User: The target is a DUF2059 domain-containing protein from Pseudomonas: MRLSRSTGLRRVNTMAGLCLGLLGAVQGLALASDDKPTPVSPSSVPSSALTYVQDRHLGESLGWLGYQVASRTVTFTILVETVGRTKAQEIVQNELQYLQPHYQQAWDRNLAAAYAASFSEEELNALDVGDPPPEVAGKLRAKQREVGRDMKGRSSELLKVYVSTALDNALKKAKP

The starting design is a 71-residue minibinder: SVDDLYEKFKEEIKEIGSNEKEAKQFIRSALSPDPEVPLVILGDYLSGEDLEKSKKLMEEIREEYKKMLEQ

Backbone model:
């Protein structure tokens, strides 16, 4: 039985404590937002799929994928015009790298779910060992596009939030 | 090795805009058993020409890796 469900997302900001001299403005509404992101239920992700993704580091692609998406936005164009291309790339890549750990677990779980939709536990165990029978290796080659489409559907919002957060932070650092 | 591949391909990967850490992540994606998965994910975000450039670079990296293993 997994528990987990952390969700929601709001940091308990005791800002009230800091900025409080002010009254009421900060509605102590439970603004708990620091985190997370991901709605994937842990109990729905088979352990062999998650093990495969983690042992083979398949989710680390989030980092270079995030930059490919970020660099094609209007915000990135604005950054380039403000600080030059080399500096814009550096700032955005540093923000993506800094943020990546906050999104990586959810990304890995979604990717594992995408593999589990196409592969059995036994097949995933064989892939993880690294010398799968030929039919499993052939199935992986044949199913990559289907896994990728499934992952795209599971993770488009997470990728969007990851990238937009990095770009928003990069804009703040680029302004005088 | 990934380090050797990075040194050989770093200028081509730099065209994609990766720093060294992300460049090595791209190389490890190319060498993984399922390199097309991240390319499909990018399909909503990149032009077909940009996707083809990334795919072609992954193929070149895989071919160079095979050569390193054989000789």
């Amino acid at each position: 039985m997994r528990l987990s469900r952390s969700t929601g997302l709001r940091r308990v900001n005791t800002m009230a404590g800091l900025c409080l001299g002010l009254l009421g403005a900060v509605q102590g509404l439970a603004l708990a937002s620091d985190d997370k992101p991901t709605p994937v239920s842990p109990s729905s992700v088979p352990s062999s799929a998650l093990t495969y993704v983690q042992d083979r580091h398949l989710g680390e692609s989030l980092g270079w994928l995030g930059y490919q998406v970020a660099s094609r936005t209007v915000t990135f164009t604005i950054l380039v015009e403000t600080v030059g291309r080399t500096k814009a790339q550096e700032i955005v890549q540093n923000e993506l790298q800094y943020l990546q750990p906050h999104y990586q677990q959810a990304w890995d779980r979604n990717l594992a779910a995408a593999y589990a939709a196409s592969f059995s536990e036994e097949e995933l165990n064989a892939l993880d060992v690294g010398d799968p029978p030929p039919e499993v290796a052939g199935k992986l080659r044949a199913k990559q596009r289907e896994v990728g489409r499934d992952m795209k559907g599971r993770s488009s919002e997470l990728l969007k939030v990851y990238v937009s957060t990095a770009l928003d932070n990069a804009l703040k650092k680029a302004k005088p | 090795s990934v380090d050797d591949l990075y040194e050989k391909f770093k200028e081509e990967i730099k065209e994609i805009g990766s720093n060294e850490k992300e460049a090595k992540q791209f190389i490890r994606s190319a060498l993984s058993p399922d390199p097309e998965v991240p390319l499909v994910i990018l399909g909503d975000y990149l032009s077909g020409e940009d996707l083809e450039k990334s795919k072609k670079l992954m193929e070149e990296i895989r071919e160079e890796y095979k050569k390193m293993l054989e000789q």

How does it sit?

Expert: Its second and third helices supply most of the interface. Binder F26, P38, L42 and, from helix 4, M58 gather around target W64, while binder I41 meets target L65, W107 and M151. Binder R28, D44 and D50 form salt bridges with target E60, K152 and R72, respectively. All structures and binding outcomes here are computed, with no experiment behind them.

User: What does M58I do?

Expert: It is predicted to weaken binding. Methionine reaches target W64, whereas the shorter, branched isoleucine finds no steady partner. Binder S29 also loses its hydrogen bond to W64, suggesting a looser fit around that ring.

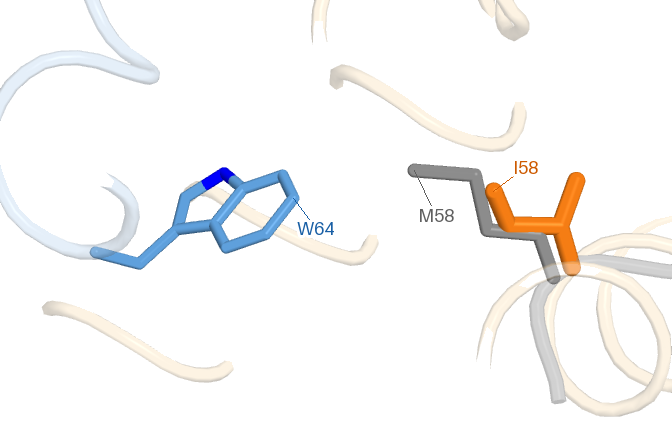
Binder change M58I is shown beside target W64, with the old side chain gray, the new one orange and the target blue. In every panel, a dashed line is a polar contact in that particular model; the discussion ignores those that don't recur across predictions.

User: And E36P with D50E?

Expert: This mutant is far inferior by the score. In helix 3, proline still touches target Q144 but loses the backbone hydrogen bond, plausibly because it has no amide hydrogen. In helix 4, glutamate keeps the salt bridge to target R72 but no longer rests against it. Neither change can be blamed alone.

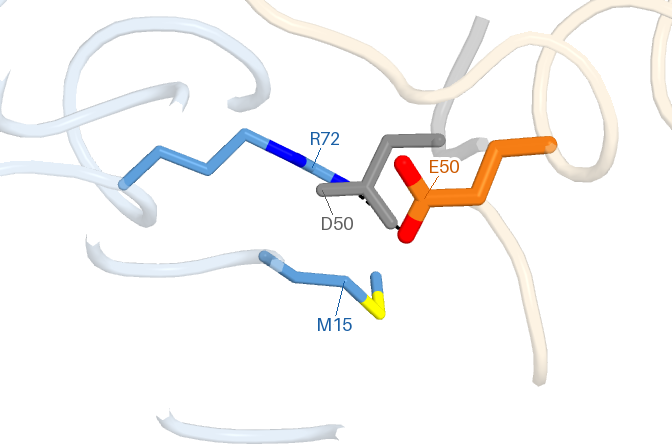
Binder change D50E is shown with target R72.

User: What about I16N with V37F?

Expert: Predicted binding is about the same, so the start remains the running best. In helix 1, asparagine hydrogen-bonds to target Q68. In helix 3, phenylalanine trades target Q144 and V147 for L58, L111 and M151, while binder S29 loses target W64. Gains and losses may cancel.

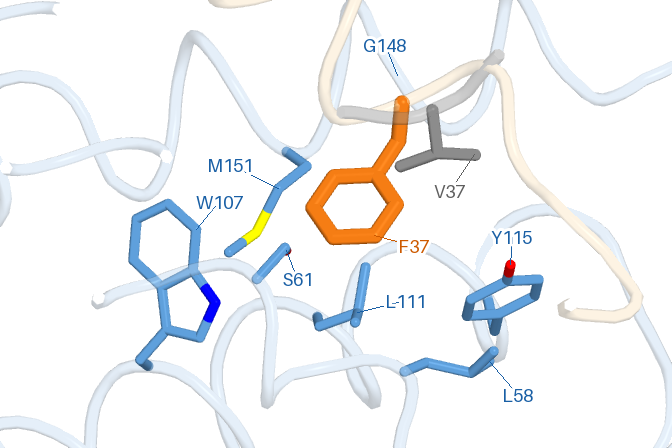
Binder change V37F appears among target residues including L58, L111 and M151.

User: How does E22Q fare?

Expert: It is expected to enhance affinity and becomes the running best. This helix 2 residue keeps touching target G63 and now meets target Q93, hydrogen-bonding to its backbone. Glutamine's amide can donate to a backbone carbonyl, which charged glutamate cannot, and that probably explains the gain.

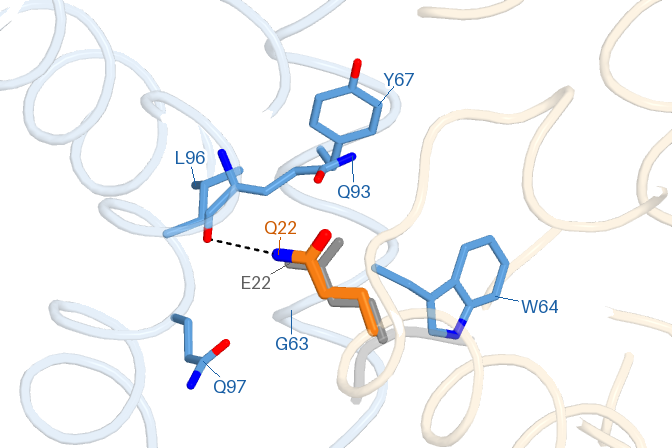
Binder change E22Q is shown with target G63, Q93 and their neighbours.

User: What if N19L and S54I are added?

Expert: The mutant is more likely to bind, by the model, and both changes carry forward. In the loop after helix 1, leucine gives up a hydrogen bond to target Q97 but keeps Q93 and adds N94. In helix 4, isoleucine reaches target W64 and Q68, where serine had no steady contact. Extra nonpolar coverage may help, though neither change is isolated.

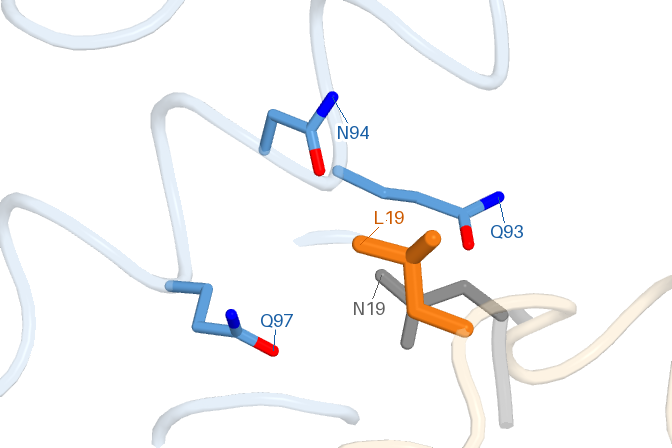
Binder change N19L appears beside target Q93, N94 and Q97.

User: Does R28K matter?

Expert: It ties with the running best by the score and is not kept. Lysine in helix 2 lies less closely against target E60 but preserves the salt bridge, so the positive charge may suffice.

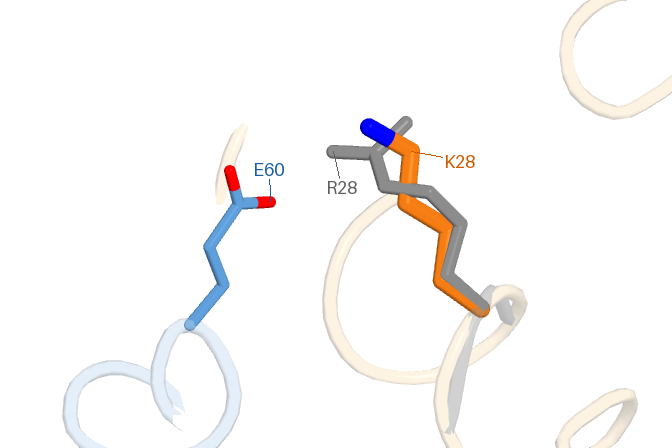
Binder change R28K is shown with target E60.

User: And S18L?

Expert: This change is predicted to strengthen binding and joins the running best. The loop serine hydrogen-bonds to target Q93; leucine instead lies against target W64 and Y67. Nearby, binder G17 gains a backbone hydrogen bond to target Q93, and binder L19 shifts from target N94 to Q89 and E90. Covering the aromatic rings seems worth more than serine's polar contacts.

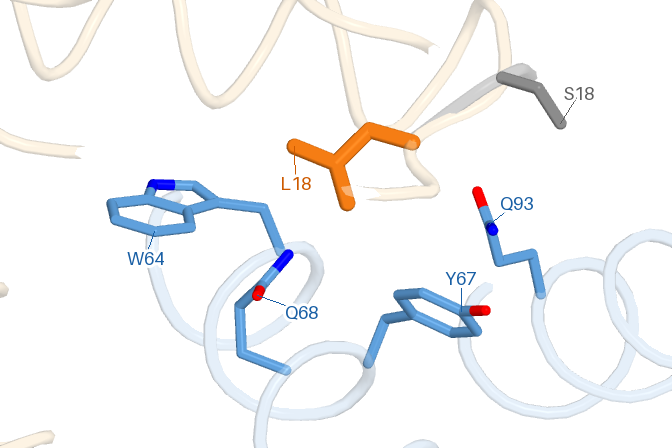
Binder change S18L appears with target W64, Y67, Q68 and Q93.

User: What does K21H do?

Expert: Expected affinity holds level, and lysine stays. Either side chain touches target Q97 from helix 2, suggesting that this contact does not depend on a full positive charge.

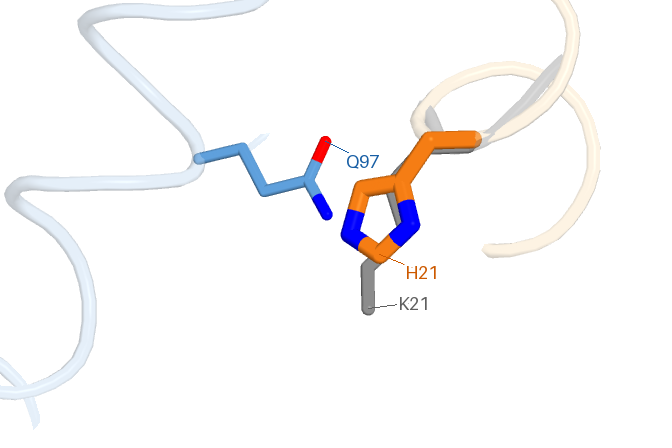
Binder change K21H is shown beside target Q97.

User: How about R28K on the present running best?

Expert: Again the score is essentially unmoved, and arginine stays. As before, lysine gives up the close fit against target E60 while retaining the charge pairing.

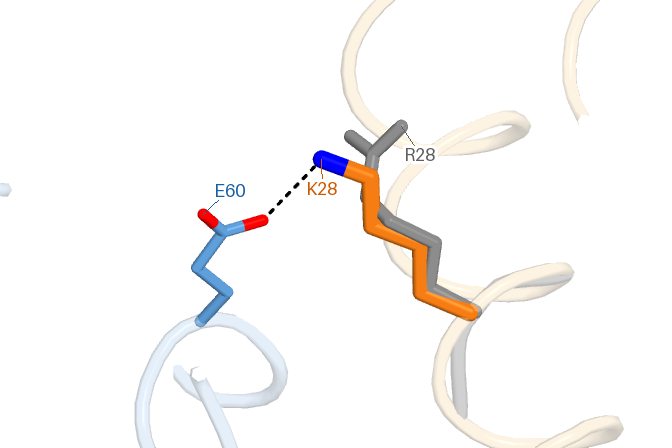
Binder change R28K appears beside target E60.

User: What about L18Q with F26N?

Expert: The pair is expected to reduce affinity sharply. The loop glutamine only grazes target W64 and Y67, where leucine sits firmly. In helix 2, asparagine still touches W64 but lacks phenylalanine's ring. Lost hydrophobic surface is the likely cause, with each change's share unknown.

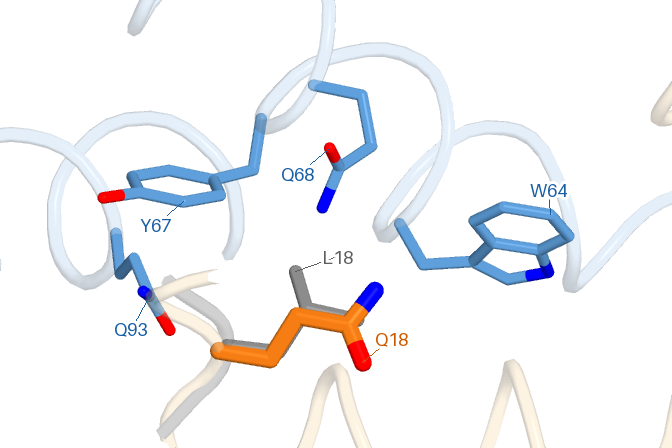
Binder change L18Q is shown with target W64, Y67, Q68 and Q93.

User: And D44K?

Expert: By the model, it is about as likely to bind, and aspartate stays. This helix 3 position loses its salt bridge to target K152 yet remains in contact. The contacts do not explain why reversing the charge costs so little.

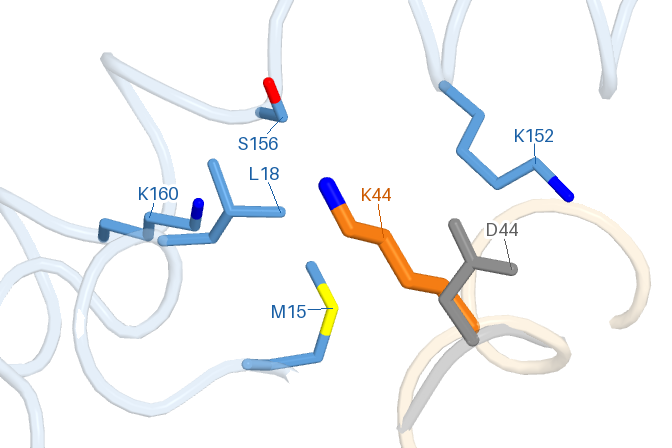
Binder change D44K appears near target K152, S156 and K160, with the old binder laid onto the new pose.

User: How do L18Y and F26I fare together?

Expert: They are inferior to the running best by the score. Tyrosine keeps target W64 and Y67, adding hydrogen bonds to Q68 and the W64 backbone, and isoleucine still touches W64. However, binder I16 loses its backbone hydrogen bond to target Q68. The bulkier loop residue or the missing phenylalanine ring could be responsible.

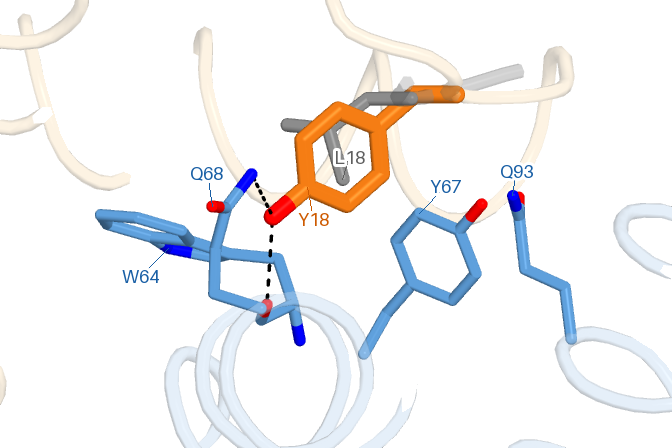
Binder change L18Y is shown with target W64, Y67, Q68 and Q93.

User: What does D34I do?

Expert: Predicted binding hardly moves, and the change is not kept. In the loop before helix 3, isoleucine retains target L58, L140 and Q144 but loses aspartate's hydrogen bond to target Y115. Nonpolar contact may compensate.

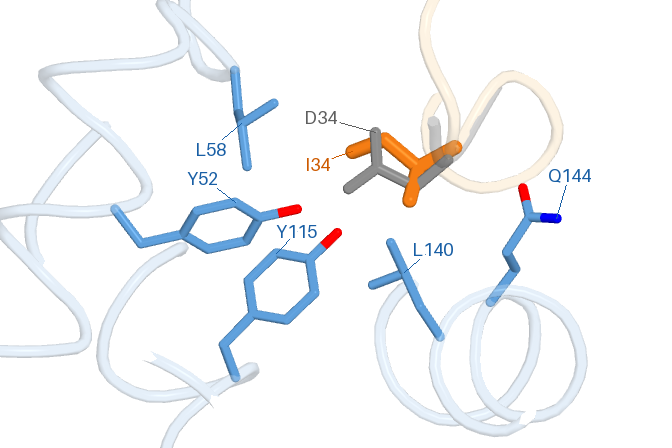
Binder change D34I appears among target Y52, L58, Y115, L140 and Q144.

User: And Q25F?

Expert: It is level by the score, so glutamine stays. From helix 2, glutamine touches target E60, G63 and W64, hydrogen-bonding to Q100 and the W64 backbone. Phenylalanine keeps only E60. Binder Q22 switches its hydrogen bond from the backbone of target Q93 to that of W64, perhaps softening the loss.

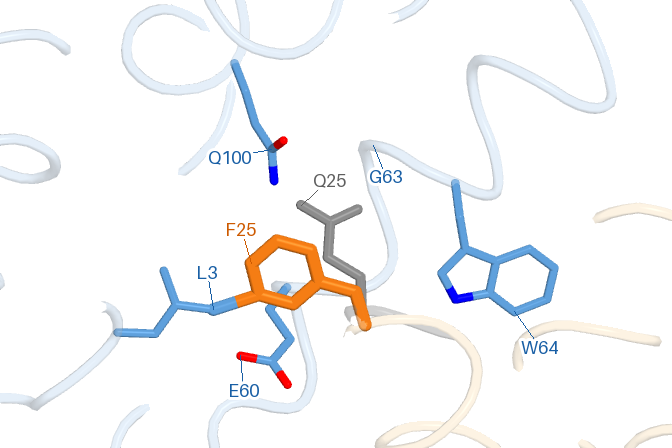
Binder change Q25F is shown with target E60, G63, W64 and Q100.

User: What about Y45W?

Expert: No real shift in affinity is expected, and tyrosine stays. The larger ring in helix 3 keeps target V69 and exchanges L159 for K160, apparently an even trade.

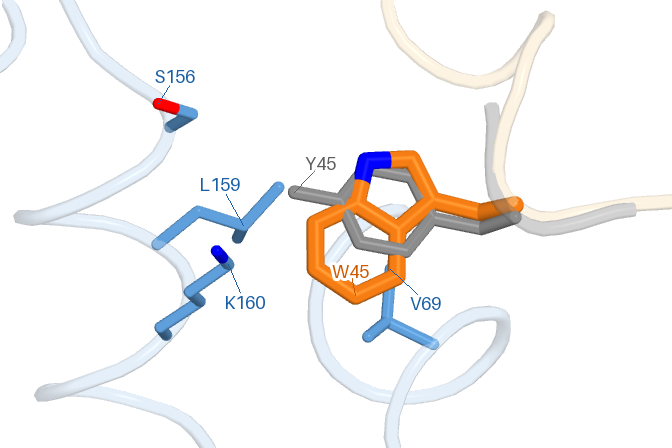
Binder change Y45W appears with target V69, L159 and K160.

User: How does L18S with Q25L compare?

Expert: This mutant is less likely to bind, by the model. Serine returns to target Q93, leaving W64 and Y67. Leucine at binder position 25 keeps glutamine's contacts with target E60, G63 and W64 but none of its hydrogen bonds, and binder R28 loses its salt bridge. Undoing the favorable S18L probably contributes, though Q25L may too.

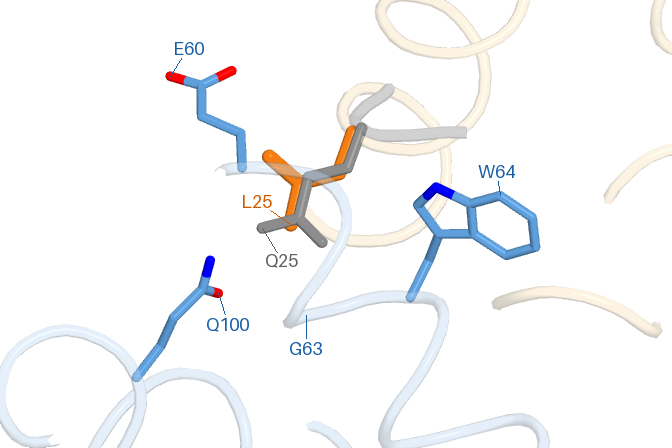
Binder change Q25L is shown with target E60, G63, W64 and Q100.

User: And V40E?

Expert: Modelled affinity is much the same, so valine stays. Glutamate in helix 3 keeps target R145, G148 and R149 and adds a salt bridge to R149. The cost of stripping water from the charges may offset that gain.

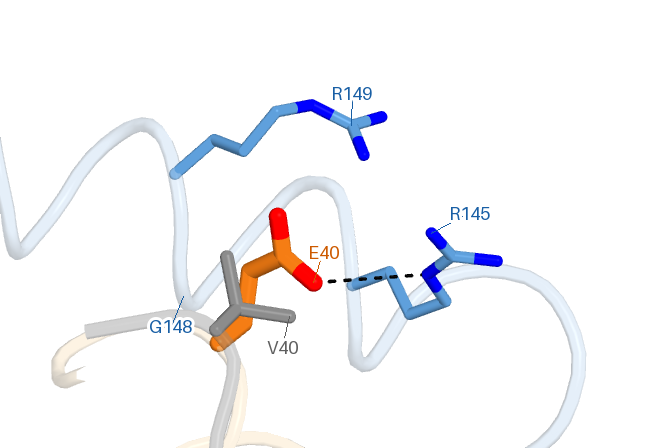
Binder change V40E appears beside target R145, G148 and R149.

User: Which design is best overall?

Expert: The one carrying S18L, N19L, E22Q and S54I is far superior to the start by the score, with a confidently predicted interface: SVDDLYEKFKEEIKEIGLLEKQAKQFIRSALSPDPEVPLVILGDYLSGEDLEKIKKLMEEIREEYKKMLEQ

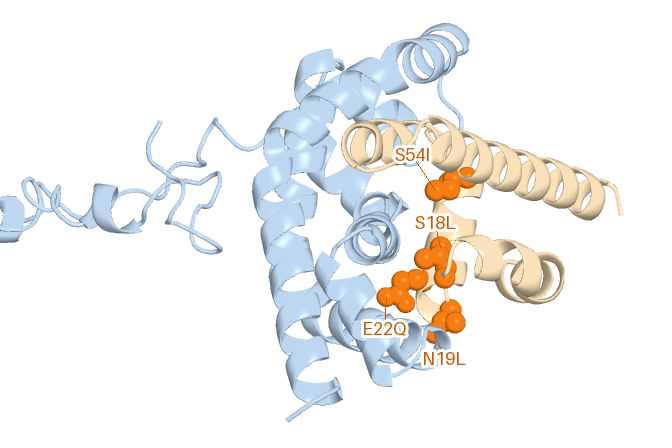
The whole final complex shows the target in pale blue and the binder in pale orange, with side chains that differ from the start as orange spheres.

User: What does this target want from a binder?

Expert: The predictions favor hydrophobic cover around target W64 and Y67: leucine at binder position 18 and methionine at 58, alongside F26, P38 and L42. They also favor a hydrogen-bond donor at binder position 22 for the backbone of target Q93, and nonpolar residues at 19 and 54, supported only as a pair. Binder I41 meets another hydrophobic patch, though it, P38 and L42 are never varied.

Binder positions 21, 25, 28, 34, 40, 44 and 45 tolerate the single changes tried, and adding or removing a salt bridge at 40 or 44 makes little predicted difference. The predictions disfavor isoleucine at 58, E36P combined with D50E, and every paired change that replaces binder L18, especially making both 18 and 26 polar beside target W64.